Mutations in a minibinder against methylglyoxal synthase

The target is methylglyoxal synthase, with the sequence: MKGQRNIGMVAHDERKEDLLDWVQHNLQALIPHRIFATGTTGGLLRQRFGDLTITPMKSGPLGGDQQLGSMIAEGRLDMLFFLIDPMAPHPHDVDIKALLRLAVLYNIPAAYNRSTADFLITSPFMTGEYIPEIKDYTPYVKRLGAK

The starting minibinder is: GDDDSDDERRERFRRKFFRQIVAMLLLYELFEEHREEQRRLIREEEGGEEAEEAIRLMEIILTIRFLLSIYAIFKDPIKRLIREYLGDDDDDDQ

Predicted structure:
Amino acid sequence: MKGQRNIGMVAHDERKEDLLDWVQHNLQALIPHRIFATGTTGGLLRQRFGDLTITPMKSGPLGGDQQLGSMIAEGRLDMLFFLIDPMAPHPHDVDIKALLRLAVLYNIPAAYNRSTADFLITSPFMTGEYIPEIKDYTPYVKRLGAK
Amino acid sequence: GDDDSDDERRERFRRKFFRQIVAMLLLYELFEEHREEQRRLIREEEGGEEAEEAIRLMEIILTIRFLLSIYAIFKDPIKRLIREYLGDDDDDDQ
């Protein structure tokens, strides 16, 4: 889809206000896109930003990270904004690591903090054509299976 | 061309399916790394039988979470790949 991105948005509890503030600051750049947000963040975004197209997903503990991971694996998520709290024990939770590794494997743009989010939202690739290259791991898998 | 050859459809399916397998292997490795780290941390905090009981419970929970994660993440992508290969899904909303 040219010019319209499917954007995942996740924030740890202590980073939710940072995410909402960032969305407010970048509202005009976000309006053309579709947003998929987990937990209460999705509800708050929908309530506060009527101009945005927001699909609320489950909370992280109820499977929201897995829903976003499924979208990545299906090729239906183009970008991920995941504001991580470095002070919370759960930044190292295995579900979070799984989502981030899927984003790396499928080579979608991802931001873990506001600074990276600022770089991504201002990129010409937000509105132009962009097809991430995905590494071919077939030789690696064939070696493992060739016993 | 307008009509993909059978060879091209088969190759796309193989490539995309292998990506799902690679992704599953990646998550398996991640859950193994996490289990090893959790085992180490539990033994540092507790000793003896209390640590070993906690490890057994943790490993059961992580195994269940891993299996649930694999199902939750890959069920729909694999179903979509199969539908696309068979031509049953004419969804133009892509």

All structures and binding outcomes here are computed predictions, with no measurements behind them.

The first step puts glutamine in place of the binder's Leu26, alanine in place of Leu30 and tyrosine in place of Arg80. On the target, Leu26 rests on Arg101 and Leu105, Leu30 covers Val94, Lys97, Ala98 and Arg101, and Arg80 forms a salt bridge with Glu74. Predicted binding is judged far worse than the start, which is kept. The binder shifts, and Gln26 hydrogen-bonds to the target's Arg101 and Tyr140, but Ala30 covers less surface and Tyr80 finds no steady partner. The lost packing and charge pairing may both matter.

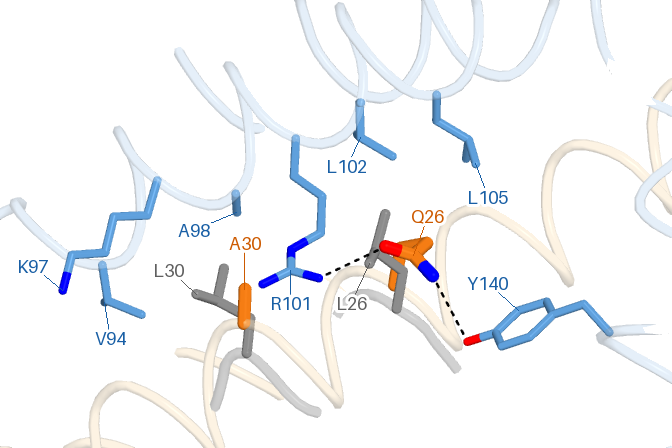
Alanine at 30 and glutamine at 26 near the target's Val94, Arg101 and Tyr140, with old side chains gray, new ones orange and target residues blue. Here and below, any dashes link polar atoms that lie close in one sampled model; the text goes by what most predictions agree on, which may be fewer bonds.

Next come tyrosine in place of Ala23, which only grazes the target's Leu102, Leu105 and Tyr106, and phenylalanine in place of Leu26. The predicted outcome is a steep decline. Both rings find contacts, Tyr23 reaching the target's Gln66 and Ser70, but the binder moves and its Gln20 loses hydrogen bonds to the target's Ala73 and Tyr106. The added bulk probably displaces the first helix.

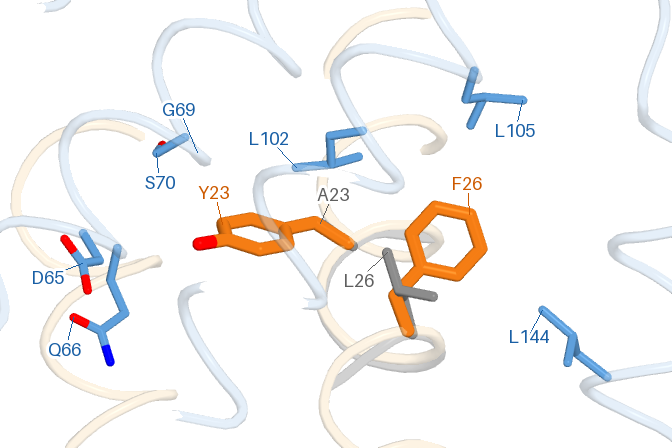
Tyrosine at 23 and phenylalanine at 26 near the target's Gln66, Leu102 and Leu105, with the old binder laid onto the new pose.

Serine then goes in place of Phe31, which lies against the target's Val94, and isoleucine in place of Glu33, which pairs with the target's Arg101. The variant shows sharply reduced predicted binding. It has no reliable placement on the target, so blame cannot be divided between the lost ring and the lost charge.

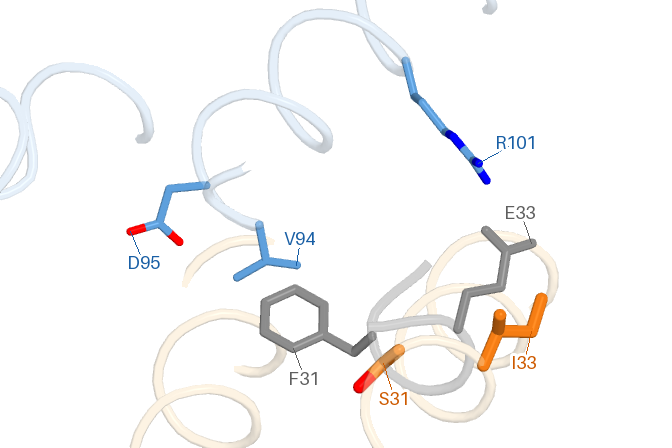
Isoleucine at 33 and serine at 31, laid onto the earlier pose near the target's Val94 and Arg101.

Another step puts tryptophan in place of Arg19, phenylalanine in place of Leu27 and tyrosine in place of Phe31. The old residues touch the target's Tyr106 and Ile134, its Ala98, and its Val94, respectively. These mutations push predicted binding far downward. No trustworthy complex emerges; every replacement is larger, so crowding is plausible.

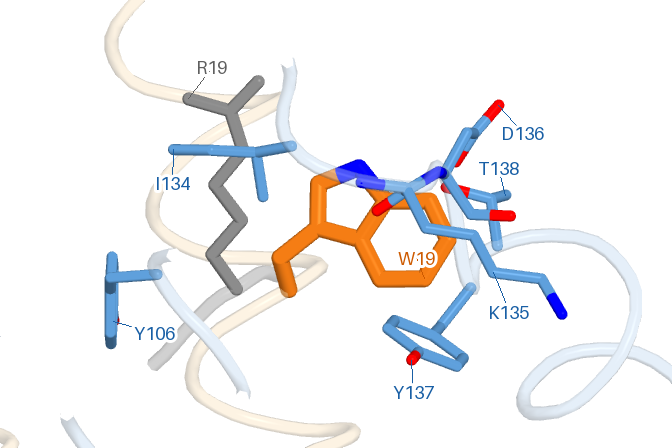
Tryptophan at 19, laid onto the earlier pose near the target's Tyr106 and Ile134.

Leucine in place of the lightly touching Ala23 comes with aspartate in place of Glu33, the partner of the target's Arg101. Predicted binding is judged far worse, and the binder's placement is again uncertain. Enlarging position 23 is a shared feature with the earlier tyrosine variant, though the shorter acid could contribute.

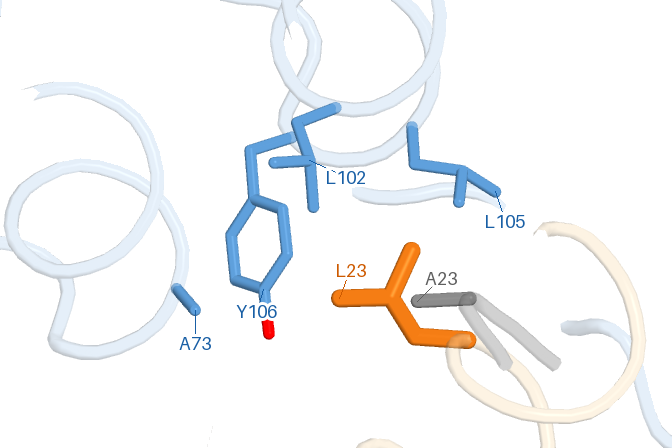
Leucine at 23 near the target's Leu102, Leu105 and Tyr106.

Histidine goes in place of Gln20, which hydrogen-bonds to the target's Tyr106 and Ala73 backbone. Lysine goes in place of Arg80, which pairs with the target's Glu74 but sits near its like-charged Arg76. The predicted outcome is an improvement, making this the best design so far. His20 keeps the bond to Tyr106 and packs against both target residues, while Lys80 bonds to the backbone of Glu74. Added ring packing or eased repulsion could explain the gain.

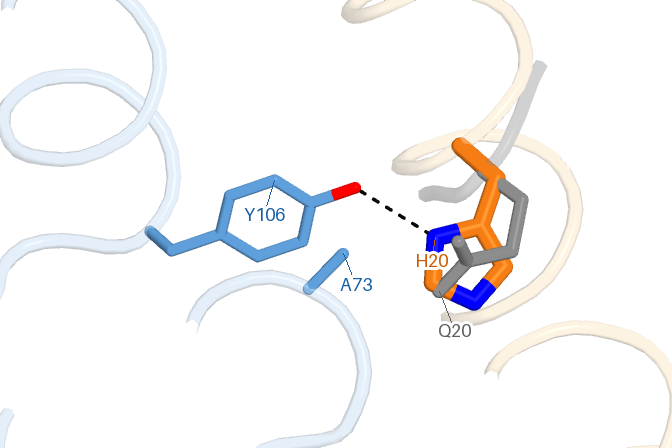
Histidine at 20 beside the target's Ala73 and Tyr106.

On this new base, tryptophan goes in place of Phe18, which lies on the target's Thr138 and Val141, and leucine in place of Asp76, which skims its Ser70 and Glu74. The variant shows essentially unchanged predicted binding and is set aside. Both replacements keep the same partners, so the larger ring apparently adds little.

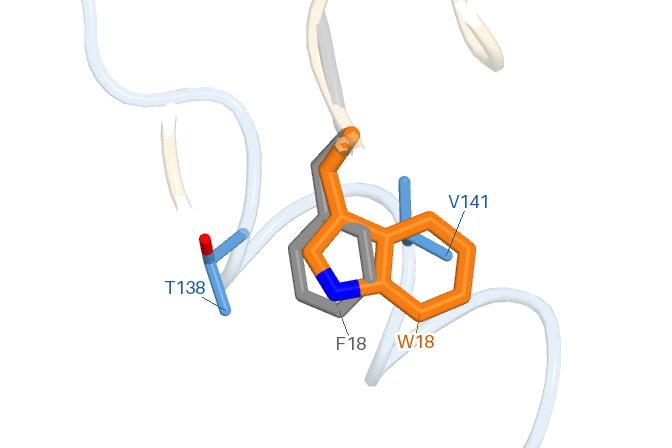
Tryptophan at 18 against the target's Thr138 and Val141.

Tyrosine in place of the same Phe18 is combined with glutamine in place of His34, which touches the target's Val94. Predicted binding barely moves, and neither mutation is kept. Both contact patches survive, suggesting that position 18 accepts various aromatic rings and 34 needs none.

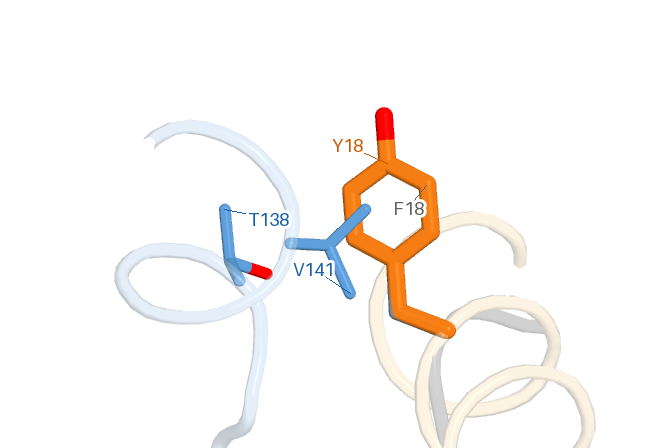
Tyrosine at 18 against the target's Thr138 and Val141.

The next step puts tyrosine in place of His34, beside the target's Val94, and leucine in place of Arg65, which forms a salt bridge with the target's Asp95. Predicted binding is judged worse. Tyr34 still touches Val94, but the binder's Phe31 no longer does, and Leu65 cannot pair with an acid. Either loss could be responsible.

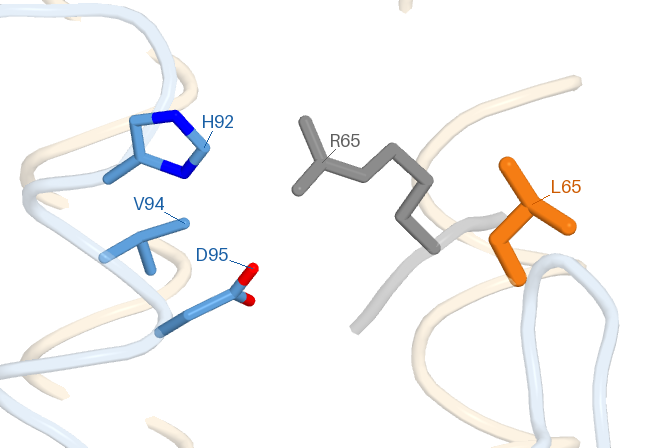
Leucine at 65 near the target's His92, Val94 and Asp95.

Alanine goes in place of Phe31, serine in place of Glu33 and valine in place of Ile73. On the target, Phe31 covers Val94, Glu33 now only brushes Arg101, and Ile73 packs against Gln66 and Leu102 while its backbone bonds to Ser70. The predicted outcome is a decline. Ala31 and Ser33 make no steady contact, and Val73 falls short of Leu102, which points to lost hydrophobic packing.

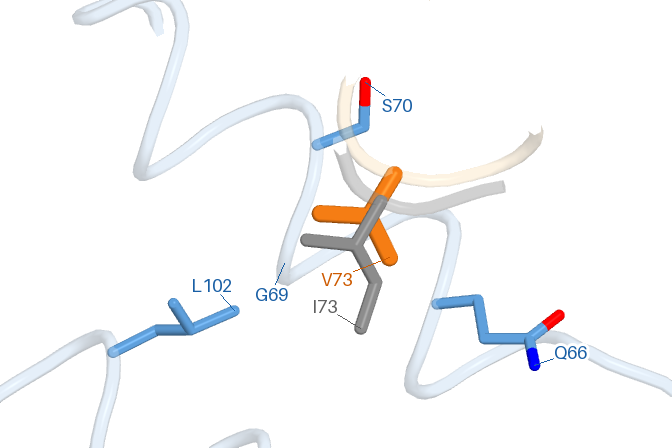
Valine at 73 near the target's Gln66, Ser70 and Leu102.

Methionine in place of Leu27, which rests on the target's Ala98, accompanies serine in place of Ala72, which touches its Gln66, and glutamine in place of Ile73, which reaches its Leu102. The variant shows greatly reduced predicted binding. Met27 keeps its contact, but Ser72 loses its own, Gln73 misses Leu102, and the binder's Leu30 and Phe31 leave the target's Val94. Polar side chains may suit this part of the second helix poorly.

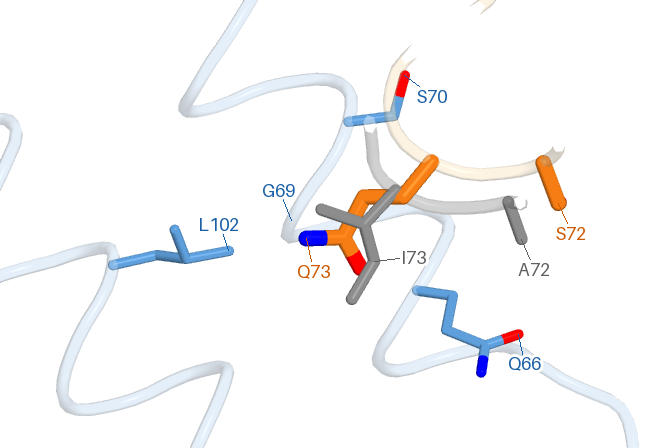
Glutamine at 73 and serine at 72 near the target's Gln66, Ser70 and Leu102.

Then alanine goes in place of Val22, isoleucine in place of Ala72 and alanine in place of Pro77. The old residues touch the target's Tyr137 and Tyr140, its Gln66, and its Ala73 and Glu74, respectively. The mutations push predicted binding upward, giving a new best design so far. All keep their partners, Ile72 adds a backbone bond to the target's Ser70 as Ile73 loses one, and the binder's Arg14 and Ile21 engage the target's Thr138 and Val141. A smaller residue 22 may let the first helix settle closer, and removing proline may steady the second, but no effect is isolated.

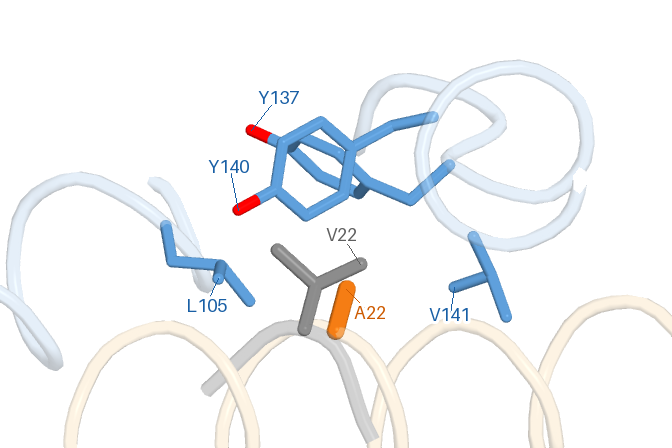
Alanine at 22 near the target's Tyr137 and Tyr140.

From there, tyrosine goes in place of Arg14, lysine in place of Arg15 and glutamine in place of Ala23. On the target, Arg14 hydrogen-bonds to Thr138, Arg15 pairs with Asp136, and Ala23 sits against Leu105 and Tyr106. Predicted binding is judged far worse, with no dependable pose. Crowding at 23 again fits, although losing the arginines may matter too.

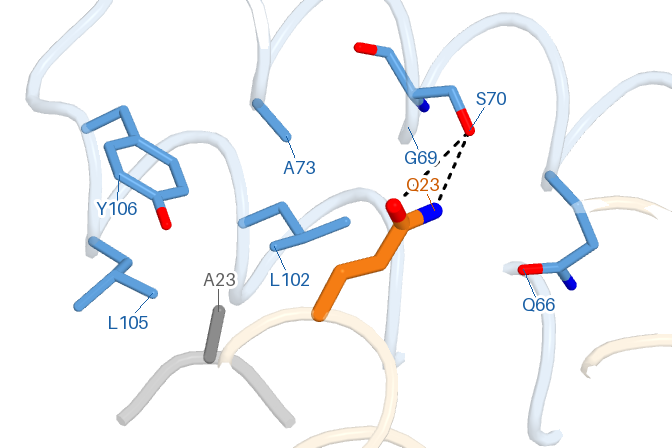
Glutamine at 23 near the target's Leu102, Leu105 and Tyr106.

Prolines go in place of Asp76, near the target's like-charged Glu74, and Asp93, a loop residue with no steady target contact. The predicted outcome is no real change, so they are dropped. Pro76 packs against Glu74, but the binder's Arg15 loses its salt bridge, perhaps offsetting any relief of repulsion.

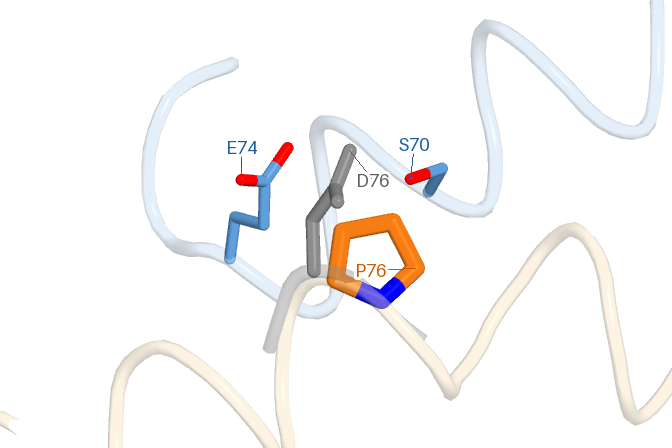
Proline at 76 near the target's Ser70 and Glu74.

Serine in place of Leu26, which leans on the target's Arg101, is paired with leucine in place of Arg35, which has no steady partner. The variant shows about the same predicted binding and is not kept. Ser26 hydrogen-bonds to Arg101, possibly replacing the lost packing. Leucine therefore seems dispensable here, and the first step's decline may owe more to positions 30 and 80.

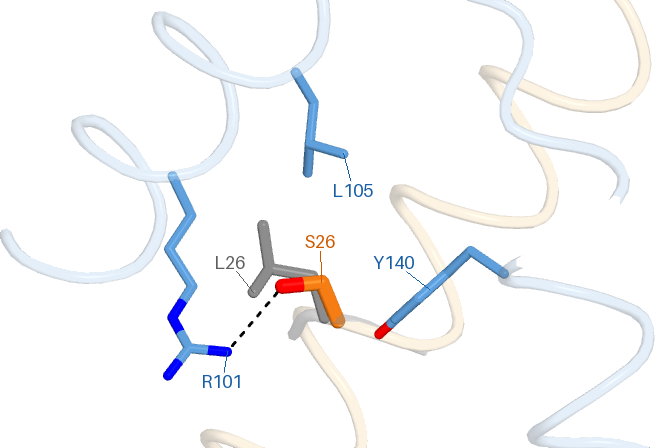
Serine at 26 near the target's Arg101, Leu105 and Tyr140.

Serine goes in place of His34, on the target's Val94, with glutamate in place of Arg56 and leucine in place of Asp88, neither of which holds the target. Predicted binding stays about level, and the best design so far stands. Even serine reaches Val94, while the other replacements remain out of contact.

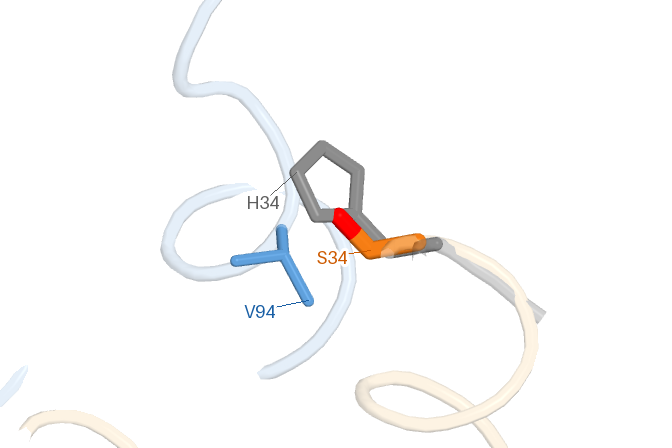
Serine at 34 beside the target's Val94.

Prolines go in place of Tyr71, Asp76 and Asp93, of which only Asp76 lies close to the target, near its Glu74. Predicted binding is judged roughly equivalent, and the variant is set aside. Only Pro76 grazes the target. The binder's Glu33 regains its salt bridge to the target's Arg101 while Ser69 loses a hydrogen bond to the target's Gln66, changes that may cancel.

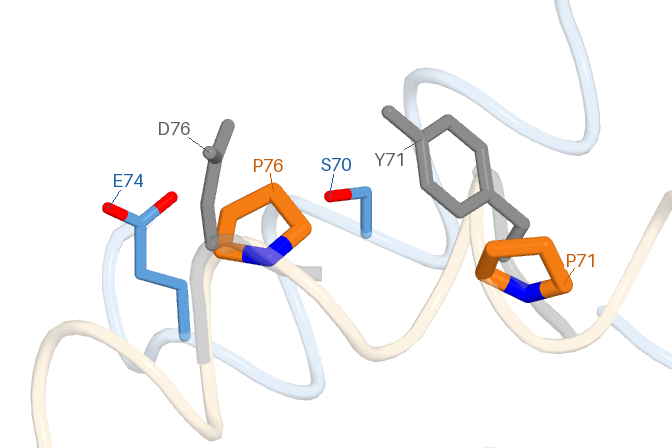
Prolines at 76 and 71, shown with the target's Ser70 and Glu74.

The best design overall carries His20, Ala22, Ile72, Ala77 and Lys80. It has a confidently modelled interface and is predicted to bind better than the start: GDDDSDDERRERFRRKFFRHIAAMLLLYELFEEHREEQRRLIREEEGGEEAEEAIRLMEIILTIRFLLSIYIIFKDAIKKLIREYLGDDDDDDQ

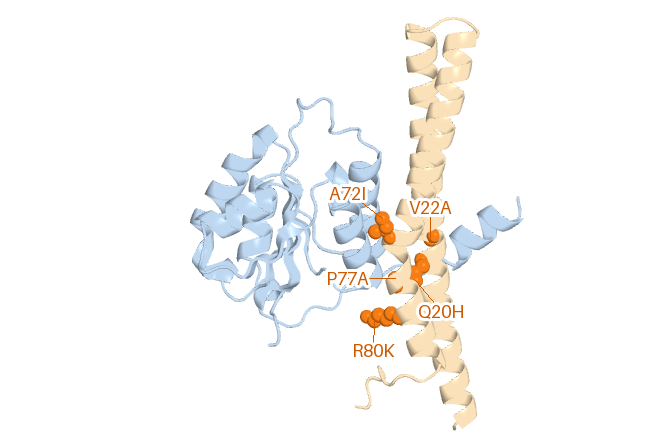
The final complex, with the target pale blue, the binder pale orange and side chains that differ from the start as orange spheres.

The predictions favor a first helix that fits closely, with alanines at 22 and 23 facing the target's Tyr137, Tyr140, Leu105 and Tyr106, and histidine at 20 against that Tyr106. Leu27, Leu30 and Phe31 supply hydrophobic cover for the target's surface from Val94 to Leu102, and an aromatic ring at 18 covers its Thr138 and Val141. On the second helix, they favor isoleucines at 72 and 73 over the target's Gln66, the latter also reaching its Leu102. Positive side chains at 15, 65 and 80 meet the target's Asp136, Asp95 and Glu74, although the salt bridge from 15 can be lost at little predicted cost. Serine is tolerated at 26 and 34, and position 76 is permissive.

The predictions disfavor enlarging Ala23, replacing Leu27, Phe31 or Ile73, shrinking Leu30, and removing the charge at 65 or 80. Variants that alter Glu33 also fare worse, though its salt bridge is absent from the best design. Since every step combines mutations, these preferences are inferences rather than isolated effects.